# Side-chain replacements in a minibinder against leucine-responsive regulatory protein

The target is the bacterial leucine-responsive regulatory protein.

Target sequence: MNYKLDQIDRKILEILQNNAKITNAQLSKEVGLSPAPTLERVKKLEQTGIIQSYHAKLDPAKIGLGVSTFVHVGLKGHNKENIEIFLNAIREIDEIIECHHVTGTGDFVLRVIAKDITSYQRLMLEKVSEISVVDNLQSMVILSTFKEKKSMPLPL

Starting binder sequence: GRMQVDEDVAVGVRLVREGGQLYVVITHEIGGRPPNELIVPVRDARHAERTARQYIDAFLEVVDDMRQ

All structures and effects on binding below are computed estimates, and none has been tested by experiment.

## The pairing strand, the loop and the helix

The first mutant is E37M+V63I, with the starting binder as the reference. Binder E37, on the fourth strand, pairs its backbone with target L137 and S139 and hydrogen-bonds to Q138, while V63, on the binder's helix, only grazes target L125. Predicted binding is about flat against the reference, so neither replacement is kept. M37 preserves the pairing and rests against target Q138, I63 packs against target L125, and binder N36 gains a hydrogen bond to target S139. The added contacts may simply offset the lost bond to Q138.

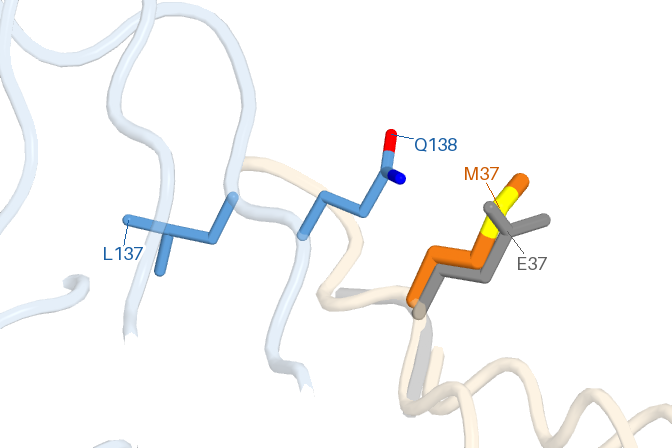
E37M beside target L137 and Q138, with the old side chain in gray, the new one in orange and target residues in blue. In every panel, a dashed line is a polar contact in that particular model; some don't hold up in repeat predictions, and the text doesn't count them.

M66R replaces a helix methionine that lies against target L125 and E126. With it, the binder's predicted hold on the target loosens. The mutant cannot be placed reliably, so its contacts are unknown. Arginine might seem a good partner for target E126, but covering the leucine with a nonpolar side chain probably matters more.

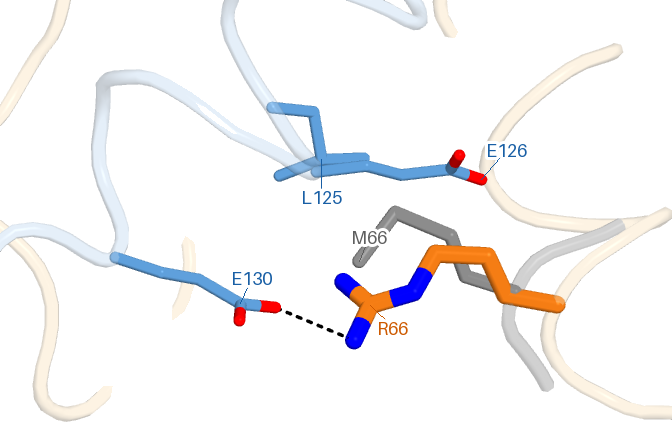
M66R with target L125, E126 and E130.

R33P changes a loop arginine that hydrogen-bonds to target S129 and the L125 backbone, and meets target E130 through packing and a salt bridge. Against the reference, it is predicted to make a far poorer binder. No dependable bound structure emerges. Proline can supply neither the charge nor the hydrogen-bond donors, and its ring may also distort the loop.

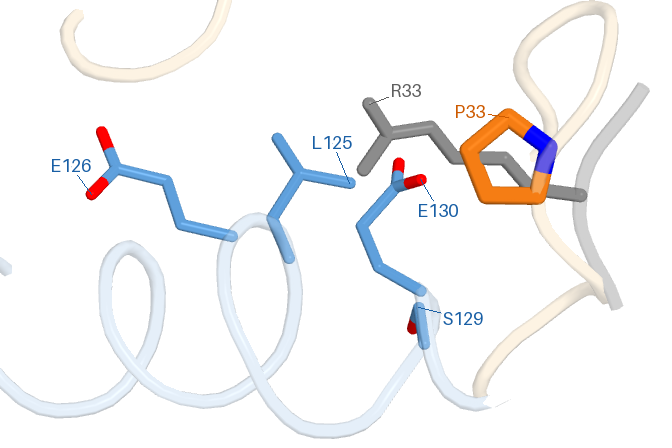
R33P with target L125, E126, S129 and E130.

A58I enlarges a helix alanine that sits against target I117 and T118. This variant shows poorer computed binding. Its position on the target is uncertain, but a reasonable guess is that the two helices approach too closely here to admit a branched side chain.

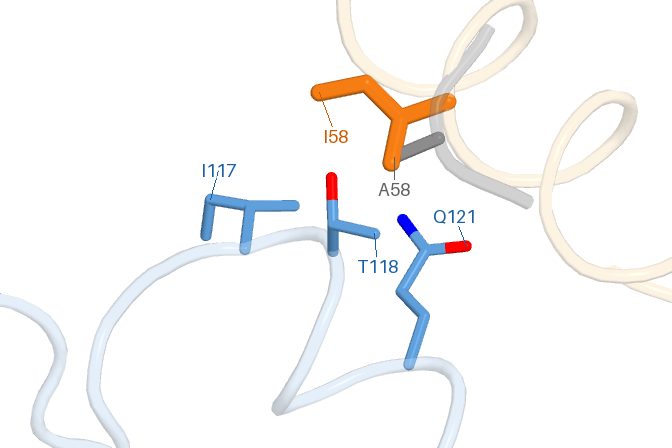
A58I with target I117, T118 and Q121.

Y55S+D65V alters two helix residues. Binder Y55 touches target I117 and V141 and has a backbone hydrogen bond to Q121, and binder D65 forms a salt bridge with target R122. The pair is predicted to render the binder far less potent at binding, and the model settles on no clear arrangement. Losing the aromatic ring, the charge pair or both could be responsible.

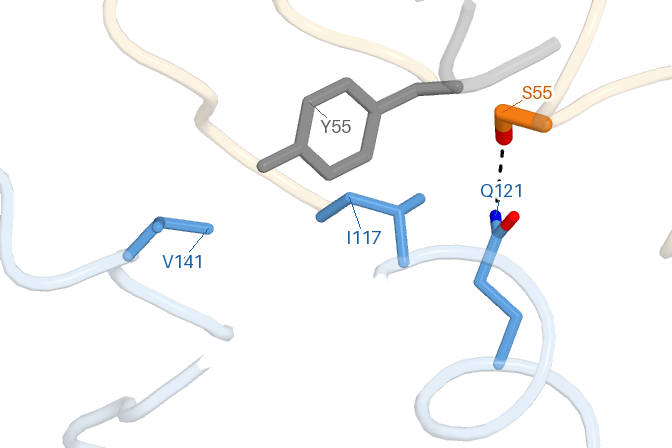
Y55S with target I117, Q121 and V141.

## The two ends of the pairing strand

N36H sits at the start of the binder's fourth strand, where asparagine only brushes target M124, L137, Q138 and S139. Predicted binding goes up sharply, and this mutant becomes the reference. H36 packs against target M124, L137 and S139 and hydrogen-bonds to S139. Binder L38 also gains contact with target Y120 and S139, although R33 stops packing against target E130. The imidazole likely suits this mixed patch because it offers a flat face to the nonpolar residues and a nitrogen to the serine.

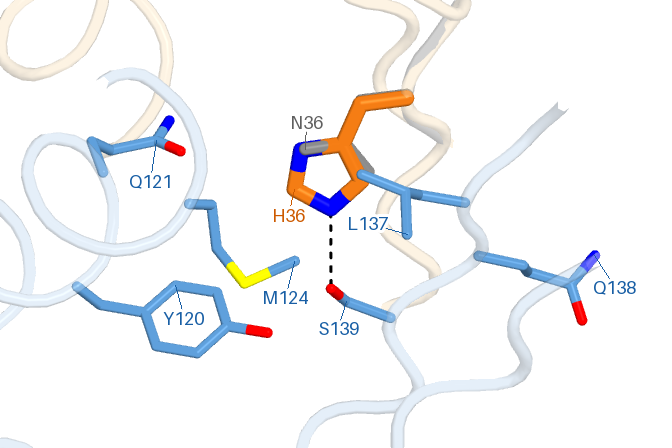
N36H with target Y120, Q121, M124, L137, Q138 and S139.

At the strand's other end, P41A replaces a proline that leans on target L143. The modeled hold is essentially unchanged, and the reference keeps its proline. Alanine hardly reaches L143, while binder L38 picks up target V141, so the proline ring appears dispensable.

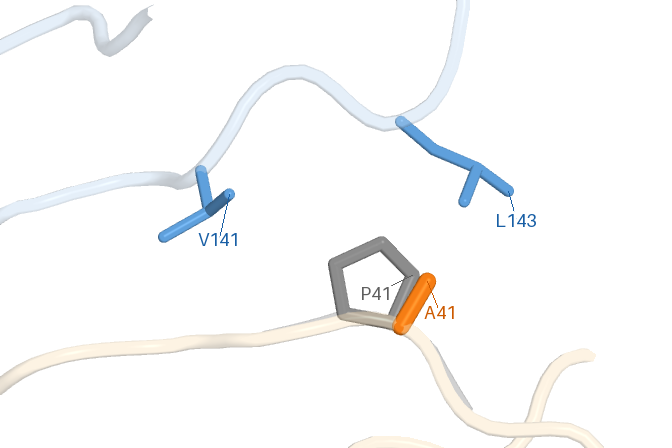
P41A with target V141 and L143.

## The helix face and the strand beside it

Y55T+V62H changes the helix where Y55 contacts target I117 and Q121, and where V62 nestles among target Q121, R122 and L125. Against the reference, the prediction is a far poorer binder. There is no trustworthy complex to inspect. Threonine removes the aromatic surface and histidine puts a larger, polar group in a seemingly snug spot, but their effects cannot be separated.

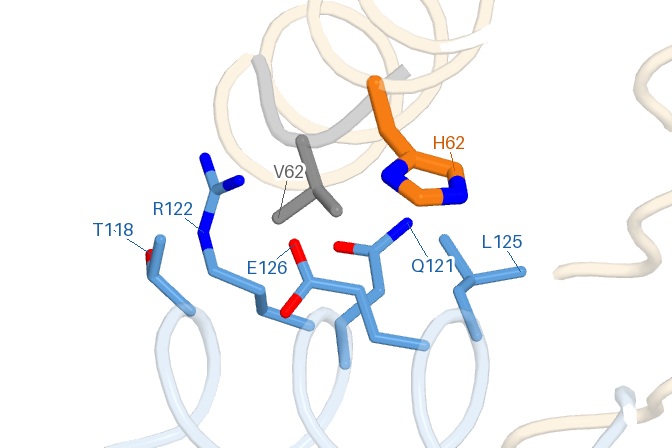
V62H with target T118, Q121, R122, L125 and E126.

Y55L changes only the tyrosine, which packs against target I117 and bonds through its backbone to target Q121. The variant shows much poorer predicted binding. Leucine retains both contacts, so they do not explain the drop. Elsewhere, binder R33, V40 and Q54 lose packing against target S129, V141 and I117 respectively, while binder H28 gains target Q121 and L38 gains target I117. Perhaps leucine cannot fill the space of an aromatic ring, and the interface shifts around it.

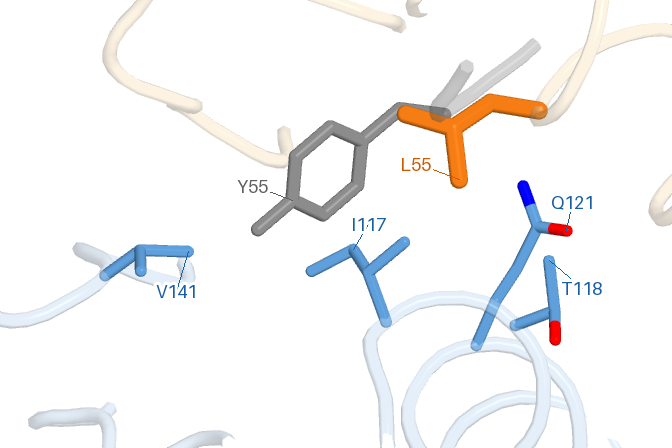
Y55L with target I117, T118, Q121 and V141.

E37S+Y55L combines that replacement with a shortening of the strand glutamate that hydrogen-bonds to target Q138. Together they are expected to render the binder much less potent at binding than the reference. S37 keeps the backbone pairing but loses Q138, and L55 touches only target I117. Binder R33 no longer packs against target S129, nor L38 against target Y120 and S139. Since Y55L alone causes a large drop, the serine need not be to blame.

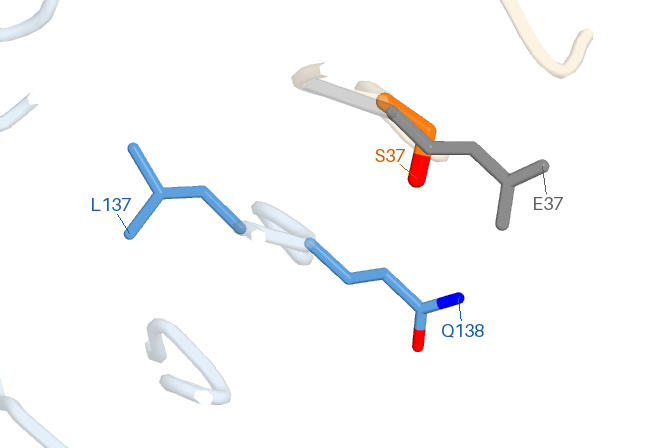
E37S with target L137 and Q138.

E61P affects a helix glutamate in marginal contact with target T118. Computed binding goes down against the reference. Proline makes no lasting contact with the target, and neighboring V62 loses its packing against target Q121. Proline lacks the backbone NH that a helix uses for hydrogen bonding, so the cost probably comes from disturbing the helix.

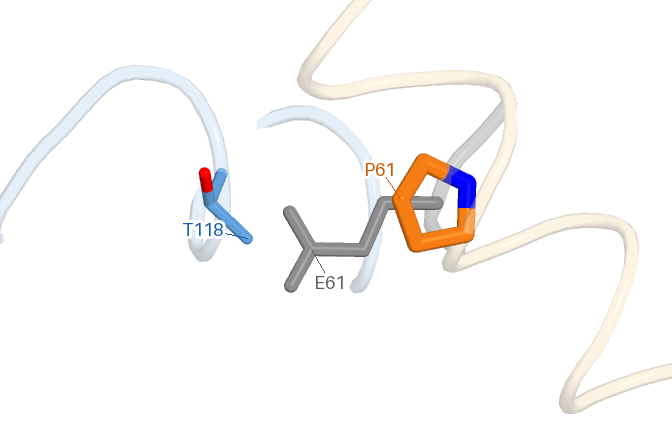
E61P with target T118.

E37Q removes the charge from the glutamate that pairs with target L137 and S139 and bonds to Q138. The predicted hold stays about the same, and the replacement is not carried forward. Glutamine reproduces all of these contacts, which suggests that the negative charge contributes little.

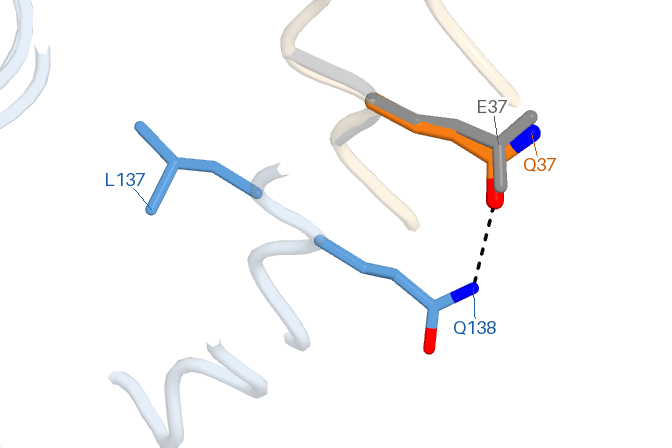
E37Q with target L137 and Q138.

P41A+Y55W replaces both the strand proline next to target L143 and the helix tyrosine next to target I117 and Q121. The pair is predicted to make a better binder, and it becomes the reference. W55 spreads across target I117, Y120, Q121 and V141 and keeps the backbone hydrogen bond, while A41 touches target L143. Binder L38 gains target V141 and F59 gains target Q121, though Q54 leaves target I117.

Because P41A alone is neutral, tryptophan is the likely source of the gain. Its broad ring system seems to span the target's helix and strand more fully than tyrosine or leucine can.

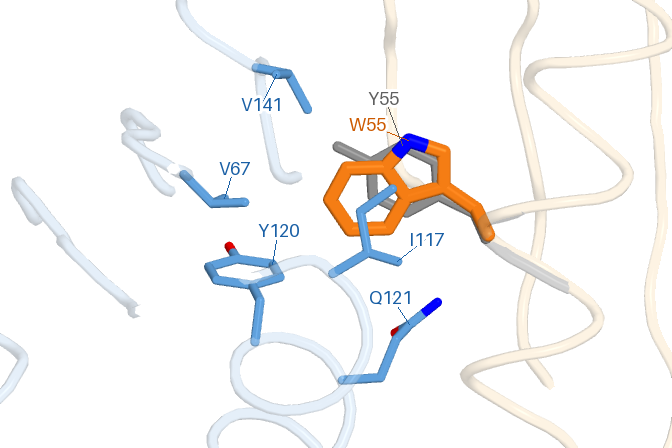
Y55W with target V67, I117, Y120, Q121 and V141.

## Across the binder's sheet

I30W+L38V changes the third strand, where I30 skims target L125, and the fourth, where L38 packs against target Y120, S139 and V141. The variant shows better predicted binding, and both replacements join the reference.

The contacts do not account for this. W30 still only skims target L125, and V38 makes just slight contact with target S139 and V141. Binder Q54 regains target I117, but R33 loses its hydrogen bonds to target L125 and S129, and F59 loses target Q121. Valine's preference for strands might help, though neither replacement is tested alone.

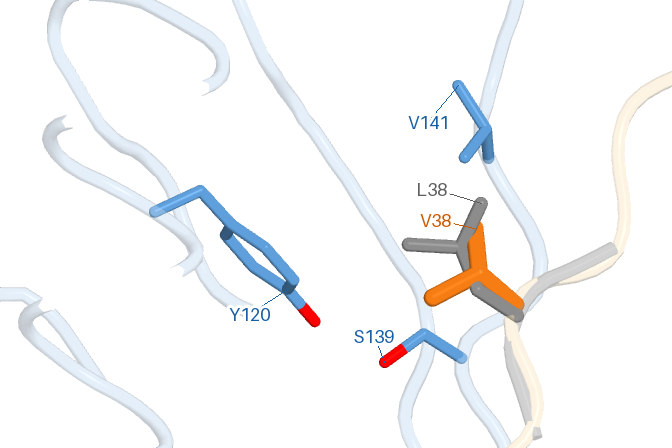
L38V with target Y120, S139 and V141.

H36Y+E37R alters adjacent strand residues. H36 packs against target M124, L137 and S139 and bonds to S139, while E37 adds packing and a hydrogen bond at target Q138 to its backbone pairing. In the model, the pair renders the binder less potent at binding. Y36 keeps target M124 and bonds to Q121, but gives up L137 and S139. R37 keeps the pairing and packing without the bond to Q138. Binder R33 also loses target S129, and I39 loses target M140. Tyrosine may be too long for the histidine's niche, but arginine could share the blame.

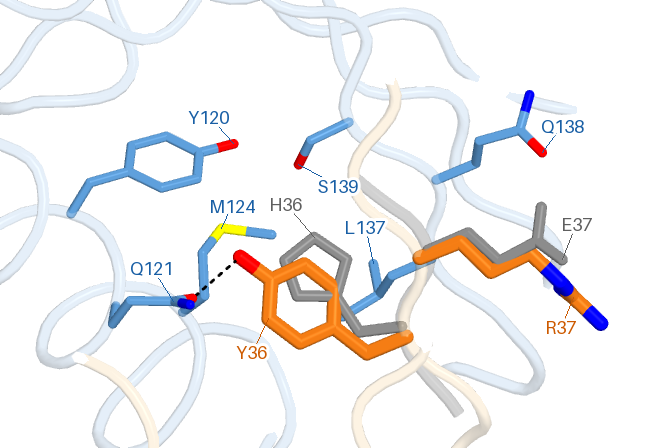
H36Y+E37R with target Y120, Q121, M124, L137, Q138 and S139.

I39T replaces a strand isoleucine that lies against target Q138 and M140 and pairs with the backbone of target S139 and V141. Predicted binding is roughly flat, so the reference stands. Threonine keeps the pairing and loses the packing. Binder E37 loses its hydrogen bond to target Q138, while A41 gains contact with target L143. The backbone seems to matter more here than the side chain.

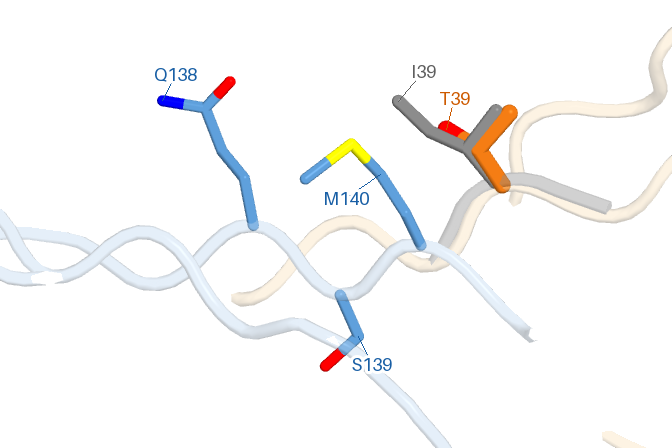
I39T with target Q138, S139 and M140.

## The helix and its surroundings

W55A removes the rings that cover target I117, Y120, Q121 and V141 from the binder's helix. With it, the computed hold loosens greatly. Alanine retains only the backbone hydrogen bond to target Q121. Taken with the leucine result, this points to a need for a large aromatic surface.

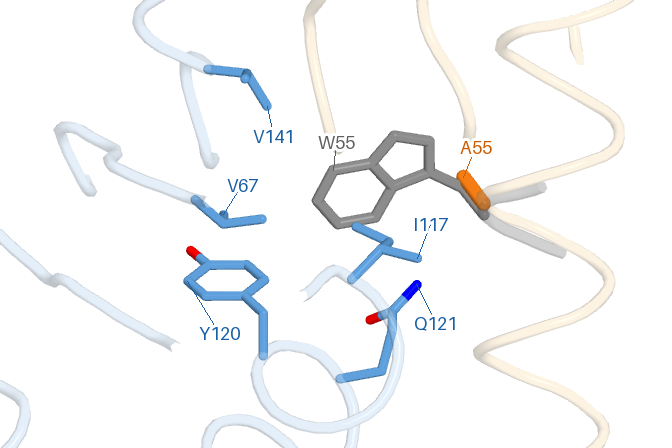
W55A with target V67, I117, Y120, Q121 and V141.

Q68R changes the binder's C-terminal residue, which lies past the helix and has no persistent contact with the target. It is predicted to leave the binder about as good as the reference, and it is not kept. Arginine finds no stable partner either, presumably because it is too far from the target.

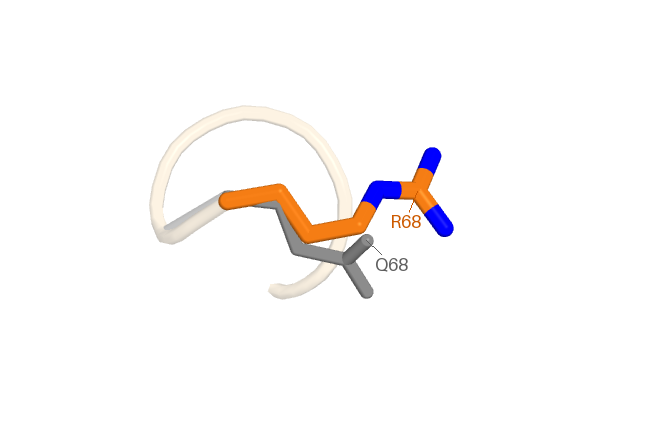
Q68R, with no target residue near enough to be drawn.

H28L replaces a third-strand histidine that hydrogen-bonds to target Q121. The variant shows about the same predicted binding, and histidine stays. Leucine loses the bond and only grazes Q121, so that bond appears to add little.

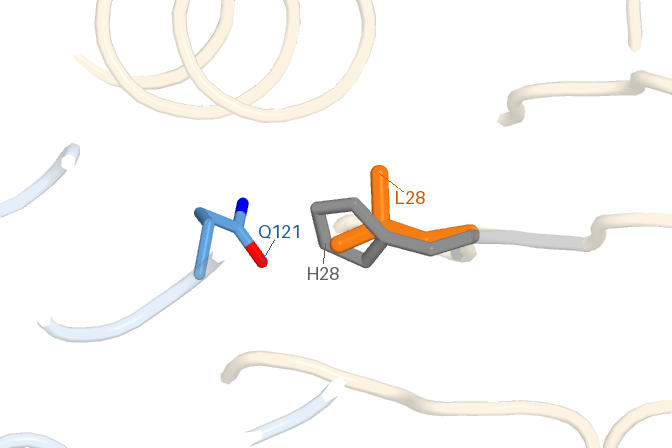
H28L with target Q121.

## The interface as a whole

The best design overall is I30W+N36H+L38V+P41A+Y55W, which is predicted to bind far better than the start and has a confidently modeled interface.

Its sequence: GRMQVDEDVAVGVRLVREGGQLYVVITHEWGGRPPHEVIVAVRDARHAERTARQWIDAFLEVVDDMRQ

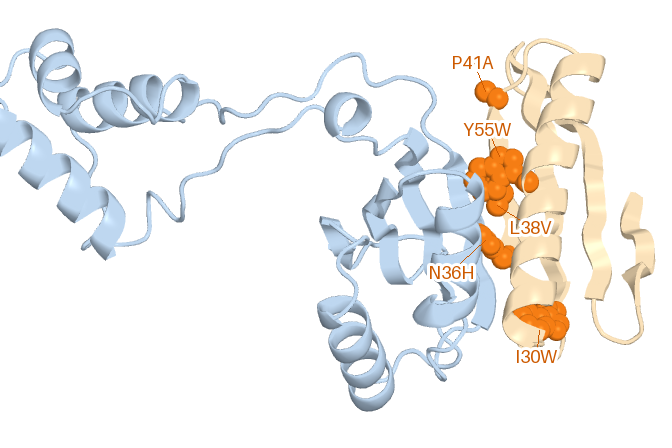
The whole final complex, with the target in pale blue, the binder in pale orange and the side chains that differ from the start as orange spheres.

The predictions favor a binder that pairs its backbone, at positions 35, 37 and 39, with target L137, S139 and V141, and lays a helix against the target's helix from I117 to E126. The clearest side-chain preferences lie where those two target elements meet. Binder position 36 does best with histidine, which combines packing at target M124 and L137 with a hydrogen bond to S139. Position 55 favors a large aromatic residue, with tryptophan ahead of tyrosine and with leucine or alanine very costly.

Around these, the predictions favor keeping binder R33 near target E130, a small residue at 58, and methionine at 66 against target L125. Binder V62 and D65 are sensible to retain, as are W30 and V38, although the evidence for each comes only from paired replacements. Positions 28, 37, 39, 41 and 68 each tolerate at least one alternative.

The changes to avoid, by these predictions, are proline at binder position 33 or 61, a bulky branched residue at 58, arginine at 66, the H36Y+E37R combination, and any loss of the aromatic ring at 55.